A helical surface crowded with lysines and glutamates, with a few greasy side chains among them, sets a binder a delicate problem: it has to cover the hydrophobic groups without stranding the charges next door. Here that surface belongs to Rpo11, a subunit of archaeal DNA-directed RNA polymerase, and the binder is an antibody Fv. Every structure and verdict below comes from computation, with no affinity measured.

The target sequence: MEINIIKQDKNKIEFEILEEDHTLCNALRKKLWENKDVDVSAYRIEHPLVSEPVMLVEMKKGDPKKALFSAVEGLRKDIKEIGTCFKNVK

The starting heavy and light chains: VH: QVHLQQSGAELLRPGTSVKMSCKASGYTFTDDEIGWTKQRPGHGLEWIGDIDPKNGVTNYNEKFKGKATLTADKSSSTAYMQFSSLTSEDSAIYYCARINFDEDMGFVMDYWGQGTSVTVSS VL: DIILTQDELSNPVTSGESVSISCRSSKSLQSILGFSPLNWFLQRPGQSPQLLIYLNSDRYSGVSDRFSGSGSGTDFTLEISRVKAEDVGVYYCQQRLEDPRTFGGGTKLEIK

Co-folded model of the target and the binder:
Amino acid sequence: MEINIIKQDKNKIEFEILEEDHTLCNALRKKLWENKDVDVSAYRIEHPLVSEPVMLVEMKKGDPKKALFSAVEGLRKDIKEIGTCFKNVK
Amino acid sequence: QVHLQQSGAELLRPGTSVKMSCKASGYTFTDDEIGWTKQRPGHGLEWIGDIDPKNGVTNYNEKFKGKATLTADKSSSTAYMQFSSLTSEDSAIYYCARINFDEDMGFVMDYWGQGTSVTVSS
Amino acid sequence: DIILTQDELSNPVTSGESVSISCRSSKSLQSILGFSPLNWFLQRPGQSPQLLIYLNSDRYSGVSDRFSGSGSGTDFTLEISRVKAEDVGVYYCQQRLEDPRTFGGGTKLEIK
Repeated sequence: MEINIIKQDKNKIEFEILEEDHTLCNALRKKLWENKDVDVSAYRIEHPLVSEPVMLVEMKKGDPKKALFSAVEGLRKDIKEIGTCFKNVK
Repeated sequence: QVHLQQSGAELLRPGTSVKMSCKASGYTFTDDEIGWTKQRPGHGLEWIGDIDPKNGVTNYNEKFKGKATLTADKSSSTAYMQFSSLTSEDSAIYYCARINFDEDMGFVMDYWGQGTSVTVSS
Repeated sequence: DIILTQDELSNPVTSGESVSISCRSSKSLQSILGFSPLNWFLQRPGQSPQLLIYLNSDRYSGVSDRFSGSGSGTDFTLEISRVKAEDVGVYYCQQRLEDPRTFGGGTKLEIK
């Protein structure tokens, strides 16, 4: 997985996520919506068979890269929690 | 104001168990995790594990699996850590700390208890 | 496990001077987004640790601007300007890039 930044400024980042699909992009988009300082969190895949996903994050205030970092940390915790639940099922 | 009050010093014999407490106040206990850290002279600080009081989910340092057991009681806003099969290597100060999630900082240990001193006599 | 190495300060520091405290990582702490999840804590004598710096360079709320974190990759530095008596203690770096989270061995700051 690789990230290609298309555009960024003080409160906005637009980037391409190489070799990913709707699953990661949607999970990340939803996690970012939990952040009250995020104004826009969206993604698009122009041509699903040939194009990479492009995400847009726009902040009301603060650094979009910090918001992304925190969202990823939150997702990692959610994944660990699910893994623990499956271990306990047995 | 956030405060974590830890239980008092313990003097214990090898091979026994100890259970220490960390009582939280000044915030909603189930909103944040509690992490535990061991401090021994010459060994610095070691992360033991975390517990989420909301659902009881734990995350242990592999080094302490089977040694430490983390629990939390929502009704008393108290987290607990139990150590089993004590040896002189377990003599240390043990800290609890709140692990707050912030959209800008991520997970940070922002408030620490005063520490519980454990001495295992030989 | 990621090992963090902190050097000792050679001599006690003169009050009012600046000091640099190093932290070296056995593995790069550079995230994809360019932030390094490295924290700095101060433990004053007889007290518990307190958070100073998070994400390498950001000061925690209420922390004096005399404290400044910098570095990237494997080499990180905490700068303390105009050192005061209240800065005496042990400084620890901590990484949160991967579990187990680990701390450096600590760097003791003394004033002569």

Numbering runs sequentially along each chain and follows no antibody scheme. Each trial is compared with the parent sequence, the best design up to that point.

Trial 1 makes heavy E103P in CDR-H3, where the glutamate rests against target N35 and its backbone hydrogen-bonds to target S70. The substitution is predicted to be damaging. The complex has no reliable pose, so contacts cannot tell us why.

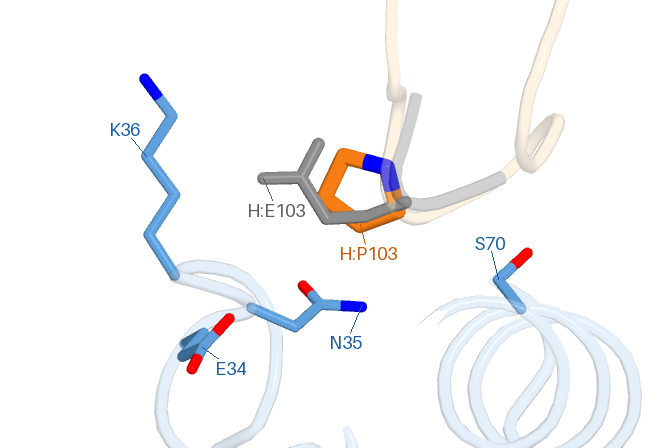
Heavy E103P near target N35 and S70, with the old side chain in gray, the new one in orange and target residues in blue. Dashes in these pictures mark polar contacts in a single prediction; the text counts only contacts that most of the models share.

Trial 2 pairs heavy E103P with light I32F, replacing a CDR-L1 isoleucine that touches target I3. This combination is predicted to be advantageous and becomes the parent sequence. The proline keeps the glutamate's contacts, while light F32 spreads across target M1, I3, L68, F69 and V72. Since the proline alone fares worse, the phenylalanine makes the difference in this background, probably by covering more hydrophobic surface.

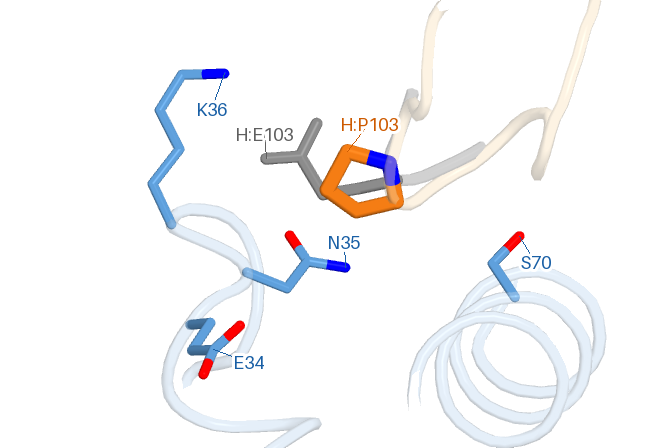
Heavy E103P beside target E34, N35, K36 and S70.

Trial 3 tests heavy D52L/P103T. The CDR-H2 aspartate forms a salt bridge with target K77 but also sits against the like charge of target E81; the proline meets target N35 and S70. The pair is predicted to be damaging. Threonine preserves the proline's contacts, but leucine gives up the salt bridge, and hydrogen bonds from heavy N55, N59 and G106 disappear. Those polar losses may outweigh any relief from repulsion.

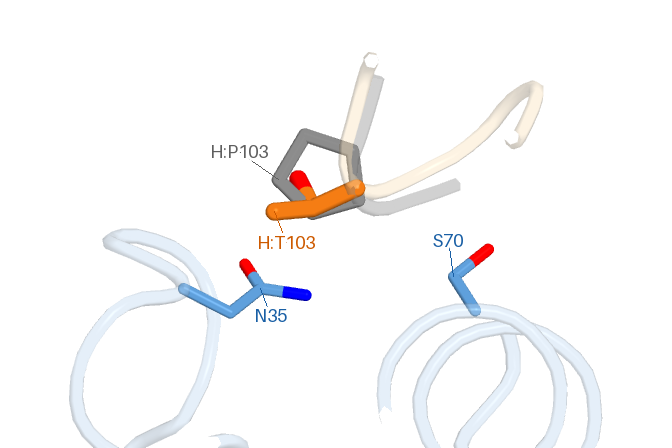
Heavy P103T with target N35 and S70.

Trial 4 combines heavy F101Q, at a CDR-H3 ring lying over target S70 and G74, with light L55I, at a CDR-L2 leucine against target F69. Together they are predicted to be severely damaging, and no dependable pose emerges. Glutamine may cover the helix poorly, or isoleucine may branch in the wrong place; the trial cannot separate the two.

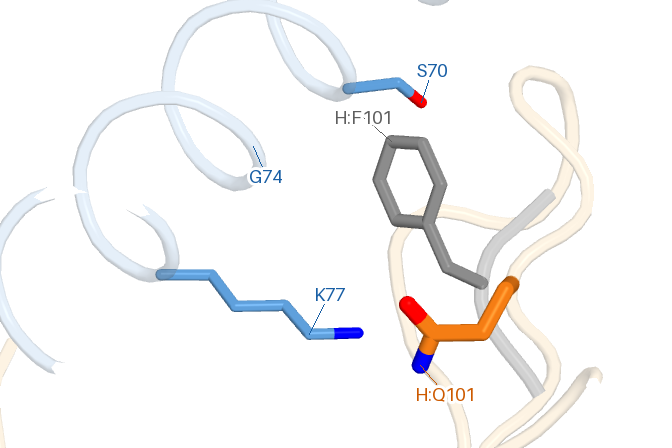
Heavy F101Q near target S70, G74 and K77.

In trial 5, heavy M105L replaces a CDR-H3 methionine that only grazes target S70. Conservative as it looks, it is predicted to be highly damaging, leaving the binding mode uncertain. So faint a contact does not explain this, though the loop may need a flexible, unbranched side chain to hold its shape.

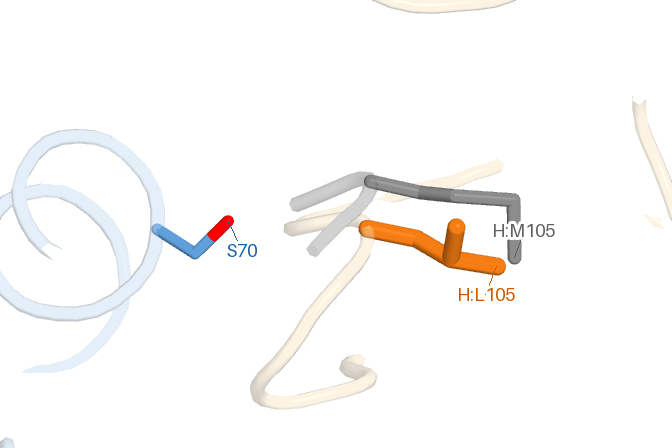
Heavy M105L next to target S70.

Trial 6 makes heavy F107L, at a CDR-H3 ring that spans target E73, G74 and K77. The smaller residue is predicted to be damaging. Leucine still touches E73 and hydrogen-bonds to it through the backbone, but no longer reaches G74 or K77. A flat ring probably fits better over the opening that glycine leaves on a helix.

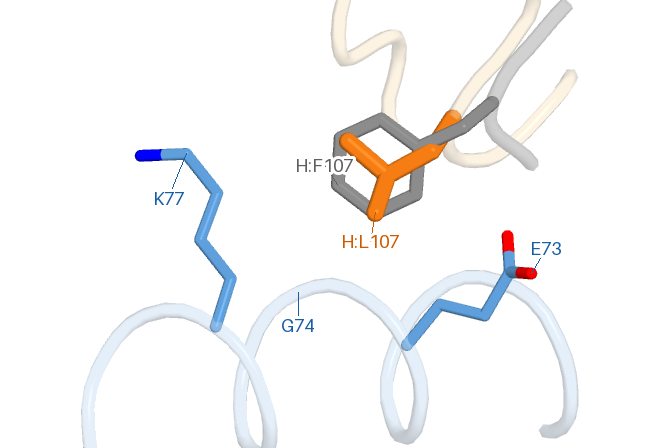
Heavy F107L against target E73, G74 and K77.

Trial 7 changes the same ring with heavy F107Y and adds light L33F, where the CDR-L1 leucine contacts target I3, K65 and L68. The result is predicted to be strongly damaging. Tyrosine keeps E73 and K77 but loses G74, while light F33 trades I3 for target F69. Heavy N55 also loses its hydrogen bond to target E81. Extra bulk at either position could be shifting the fit.

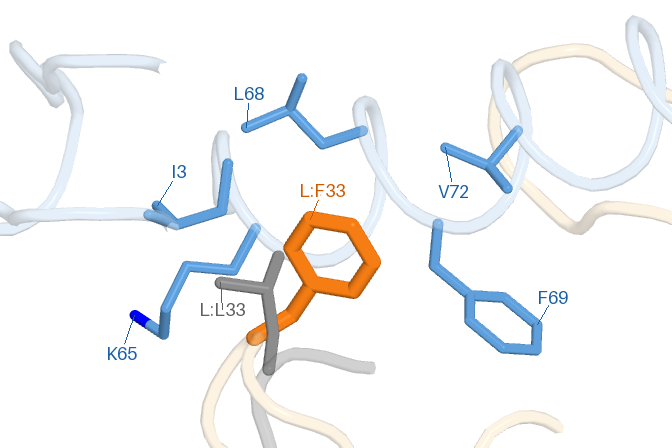
Light L33F among target I3, K65, L68, F69 and V72.

Trial 8 is light L55N/D99Q. The leucine leans on target F69, and the CDR-L3 aspartate brushes target K80. These substitutions are predicted to be damaging. The asparagine contacts target K66 instead of F69, the glutamine finds no lasting partner, and light F32 loses target V72. Although light R96 picks up F69, poorer hydrophobic coverage is a plausible cause.

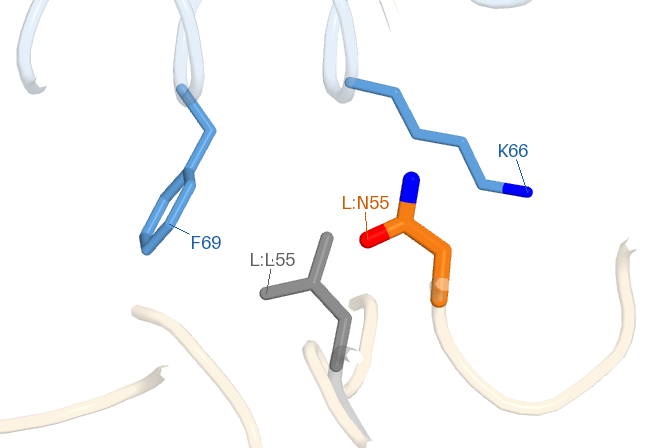
Light L55N near target K66 and F69.

Trial 9 introduces light S31D at a CDR-L1 serine in glancing contact with target F69. It is predicted to be advantageous and joins the parent sequence. The aspartate itself touches the target no more than serine does. Elsewhere, heavy D102 and F107 gain backbone hydrogen bonds to target S70 and E73, respectively, and heavy N59 settles against target K80. The benefit seems indirect, perhaps through loop positioning.

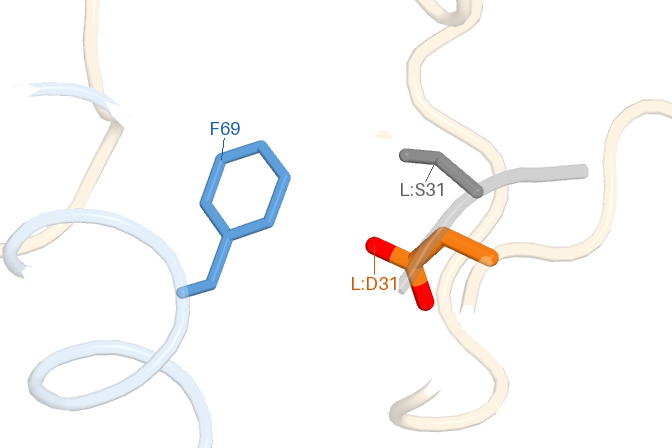
Light S31D beside target F69.

Next door, trial 10 makes light Q30R at a glutamine with no persistent target contact. The arginine is predicted to be tolerated, leaving the design about level, and the parent sequence stays. It makes no steady contact either, which likely explains the indifference, although light R96 loses a salt bridge to target E73.

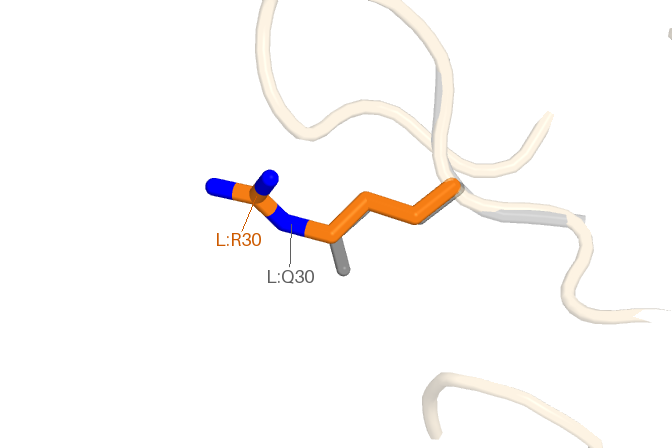
Light Q30R, with no target residue close enough to draw.

Trial 11 joins heavy D104G, at a CDR-H3 aspartate touching target K66, to light L55Y, at the leucine against target F69. The pair is predicted to be very damaging, with no trustworthy pose to inspect. Glycine could loosen the loop, or tyrosine could crowd F69.

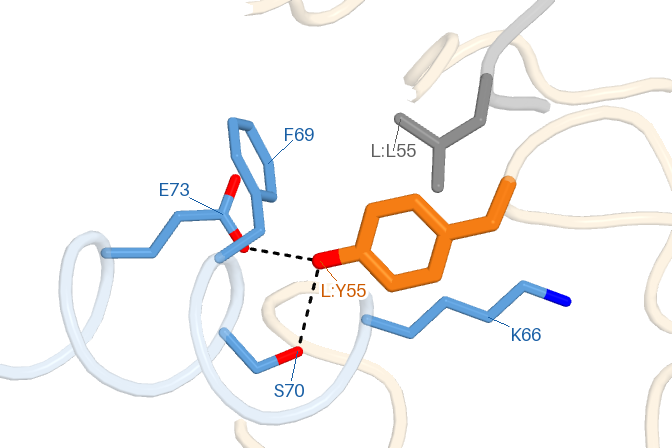
Light L55Y with target K66, F69, S70 and E73.

Trial 12 makes heavy D104N/V108I, changing the aspartate by target K66 and a CDR-H3 valine that has no regular target contact. The two are predicted to be advantageous, and both are carried forward. Heavy N104 hydrogen-bonds to target N35 and D37, while heavy P103 and M105 add backbone hydrogen bonds to target N35 and S70, respectively. An amide can donate to a carboxylate that aspartate would repel, which is an appealing explanation. Still, heavy I108, though it stays off the target, may help from within the antibody.

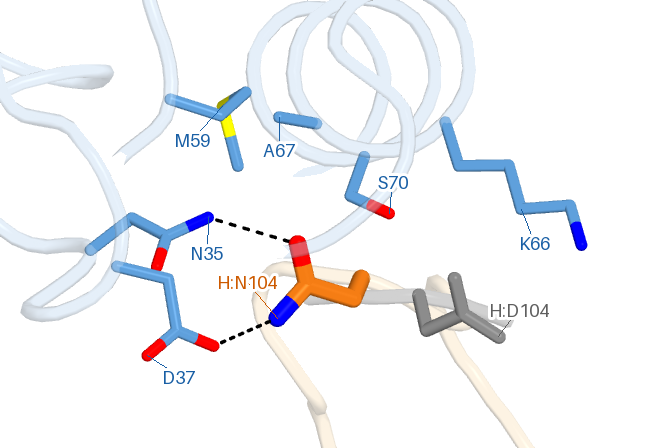
Heavy D104N near target N35, D37, K66 and S70.

Trial 13 tests light P37F/R96L. The CDR-L1 proline skims target F69, and the CDR-L3 arginine skims target E73. This change is predicted to be damaging. The new ring reaches both residues, but the leucine makes no steady contact, and heavy F107 loses its backbone hydrogen bond to E73. Surrounding a glutamate with hydrophobic groups while removing its polar partners may be costly.

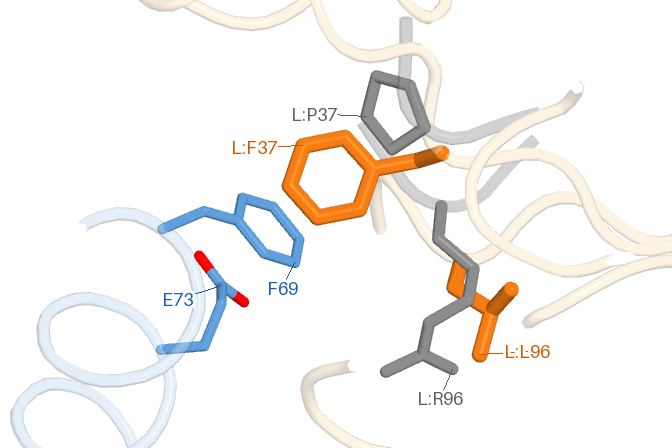
Light P37F and R96L with target F69 and E73.

Trial 14 combines heavy D52E with light D58L. The heavy aspartate pairs with target K77 beside target E81, and the light one, in CDR-L2, pairs with target K66. The combination is predicted to be damaging. Glutamate retains both the K77 salt bridge and the unfavorable proximity to E81, whereas leucine touches K66 without balancing its charge. That lost pairing is a reasonable suspect, but new salt bridges elsewhere complicate the picture.

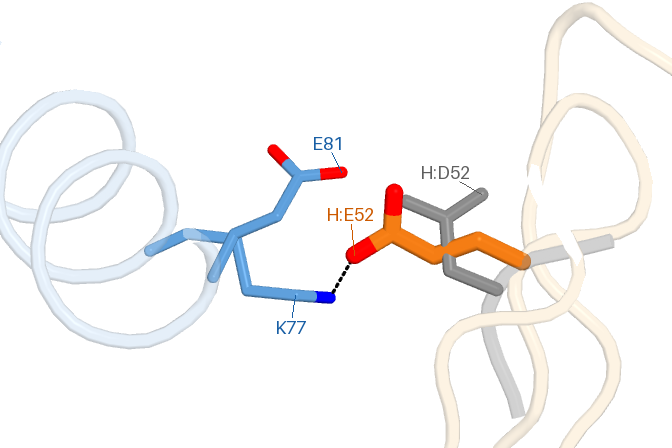
Heavy D52E near target K77 and E81.

Trial 15 makes heavy F107I with light F35W. The heavy ring covers target E73, G74 and K77, and the light ring, in CDR-L1, covers target K65, K66 and F69. Together the substitutions are predicted to be severely damaging. Tryptophan keeps the same partners, but isoleucine loses G74 and K77, and heavy N55 and N59 lose their hydrogen bonds. The resemblance to trial 6 suggests that heavy position 107 contributes, without clearing the tryptophan.

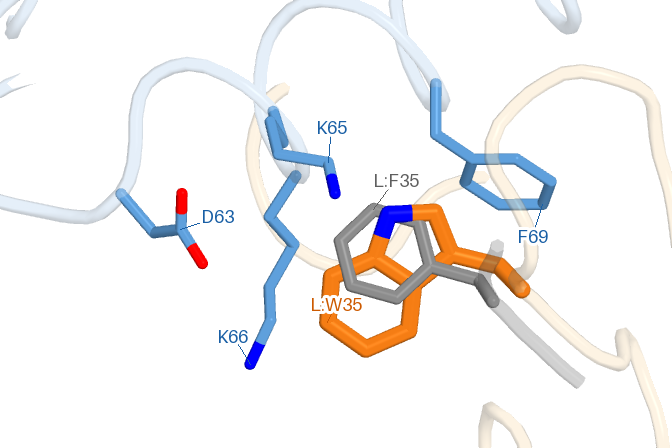
Light F35W beside target D63, K65, K66 and F69.

The best design overall comes from trial 12 and carries heavy E103P/D104N/V108I and light S31D/I32F. It is predicted to be far better than the start, with moderate confidence in its modelled interface.

Its sequences: VH: QVHLQQSGAELLRPGTSVKMSCKASGYTFTDDEIGWTKQRPGHGLEWIGDIDPKNGVTNYNEKFKGKATLTADKSSSTAYMQFSSLTSEDSAIYYCARINFDPNMGFIMDYWGQGTSVTVSS VL: DIILTQDELSNPVTSGESVSISCRSSKSLQDFLGFSPLNWFLQRPGQSPQLLIYLNSDRYSGVSDRFSGSGSGTDFTLEISRVKAEDVGVYYCQQRLEDPRTFGGGTKLEIK

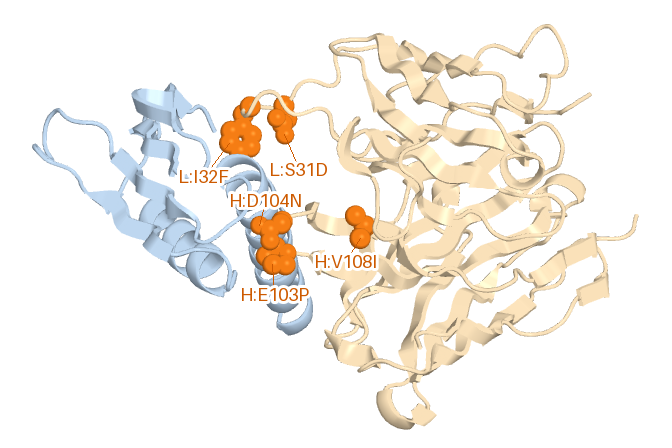
The final complex, with the target in pale blue, the binder in pale orange and side chains that differ from the start as orange spheres.

For this target, the predictions favor hydrophobic coverage from the light chain: phenylalanine at 32 over target M1, I3 and V72, with light L33, F35 and L55 gathered around target F69. Aspartate at light 31 appears to help indirectly. On the heavy chain, they favor phenylalanines at 101 and 107 over target G74, methionine at 105, and a CDR-H3 backbone that hydrogen-bonds to target S70 and E73. Asparagine at heavy 104, tested only alongside heavy I108, suits target N35 and D37.

Around that core, the favored designs keep acids at heavy 52 and light 58 for target K77 and K66, and amides at heavy 55 and 59 for target E81 and K80. The predictions argue against leucine at heavy 105 or 107 and against proline at heavy 103 without light F32. With less certainty, since the evidence comes from paired substitutions, they also discourage replacing light L55, enlarging light L33 or F35, and trading salt bridges for hydrophobic contact.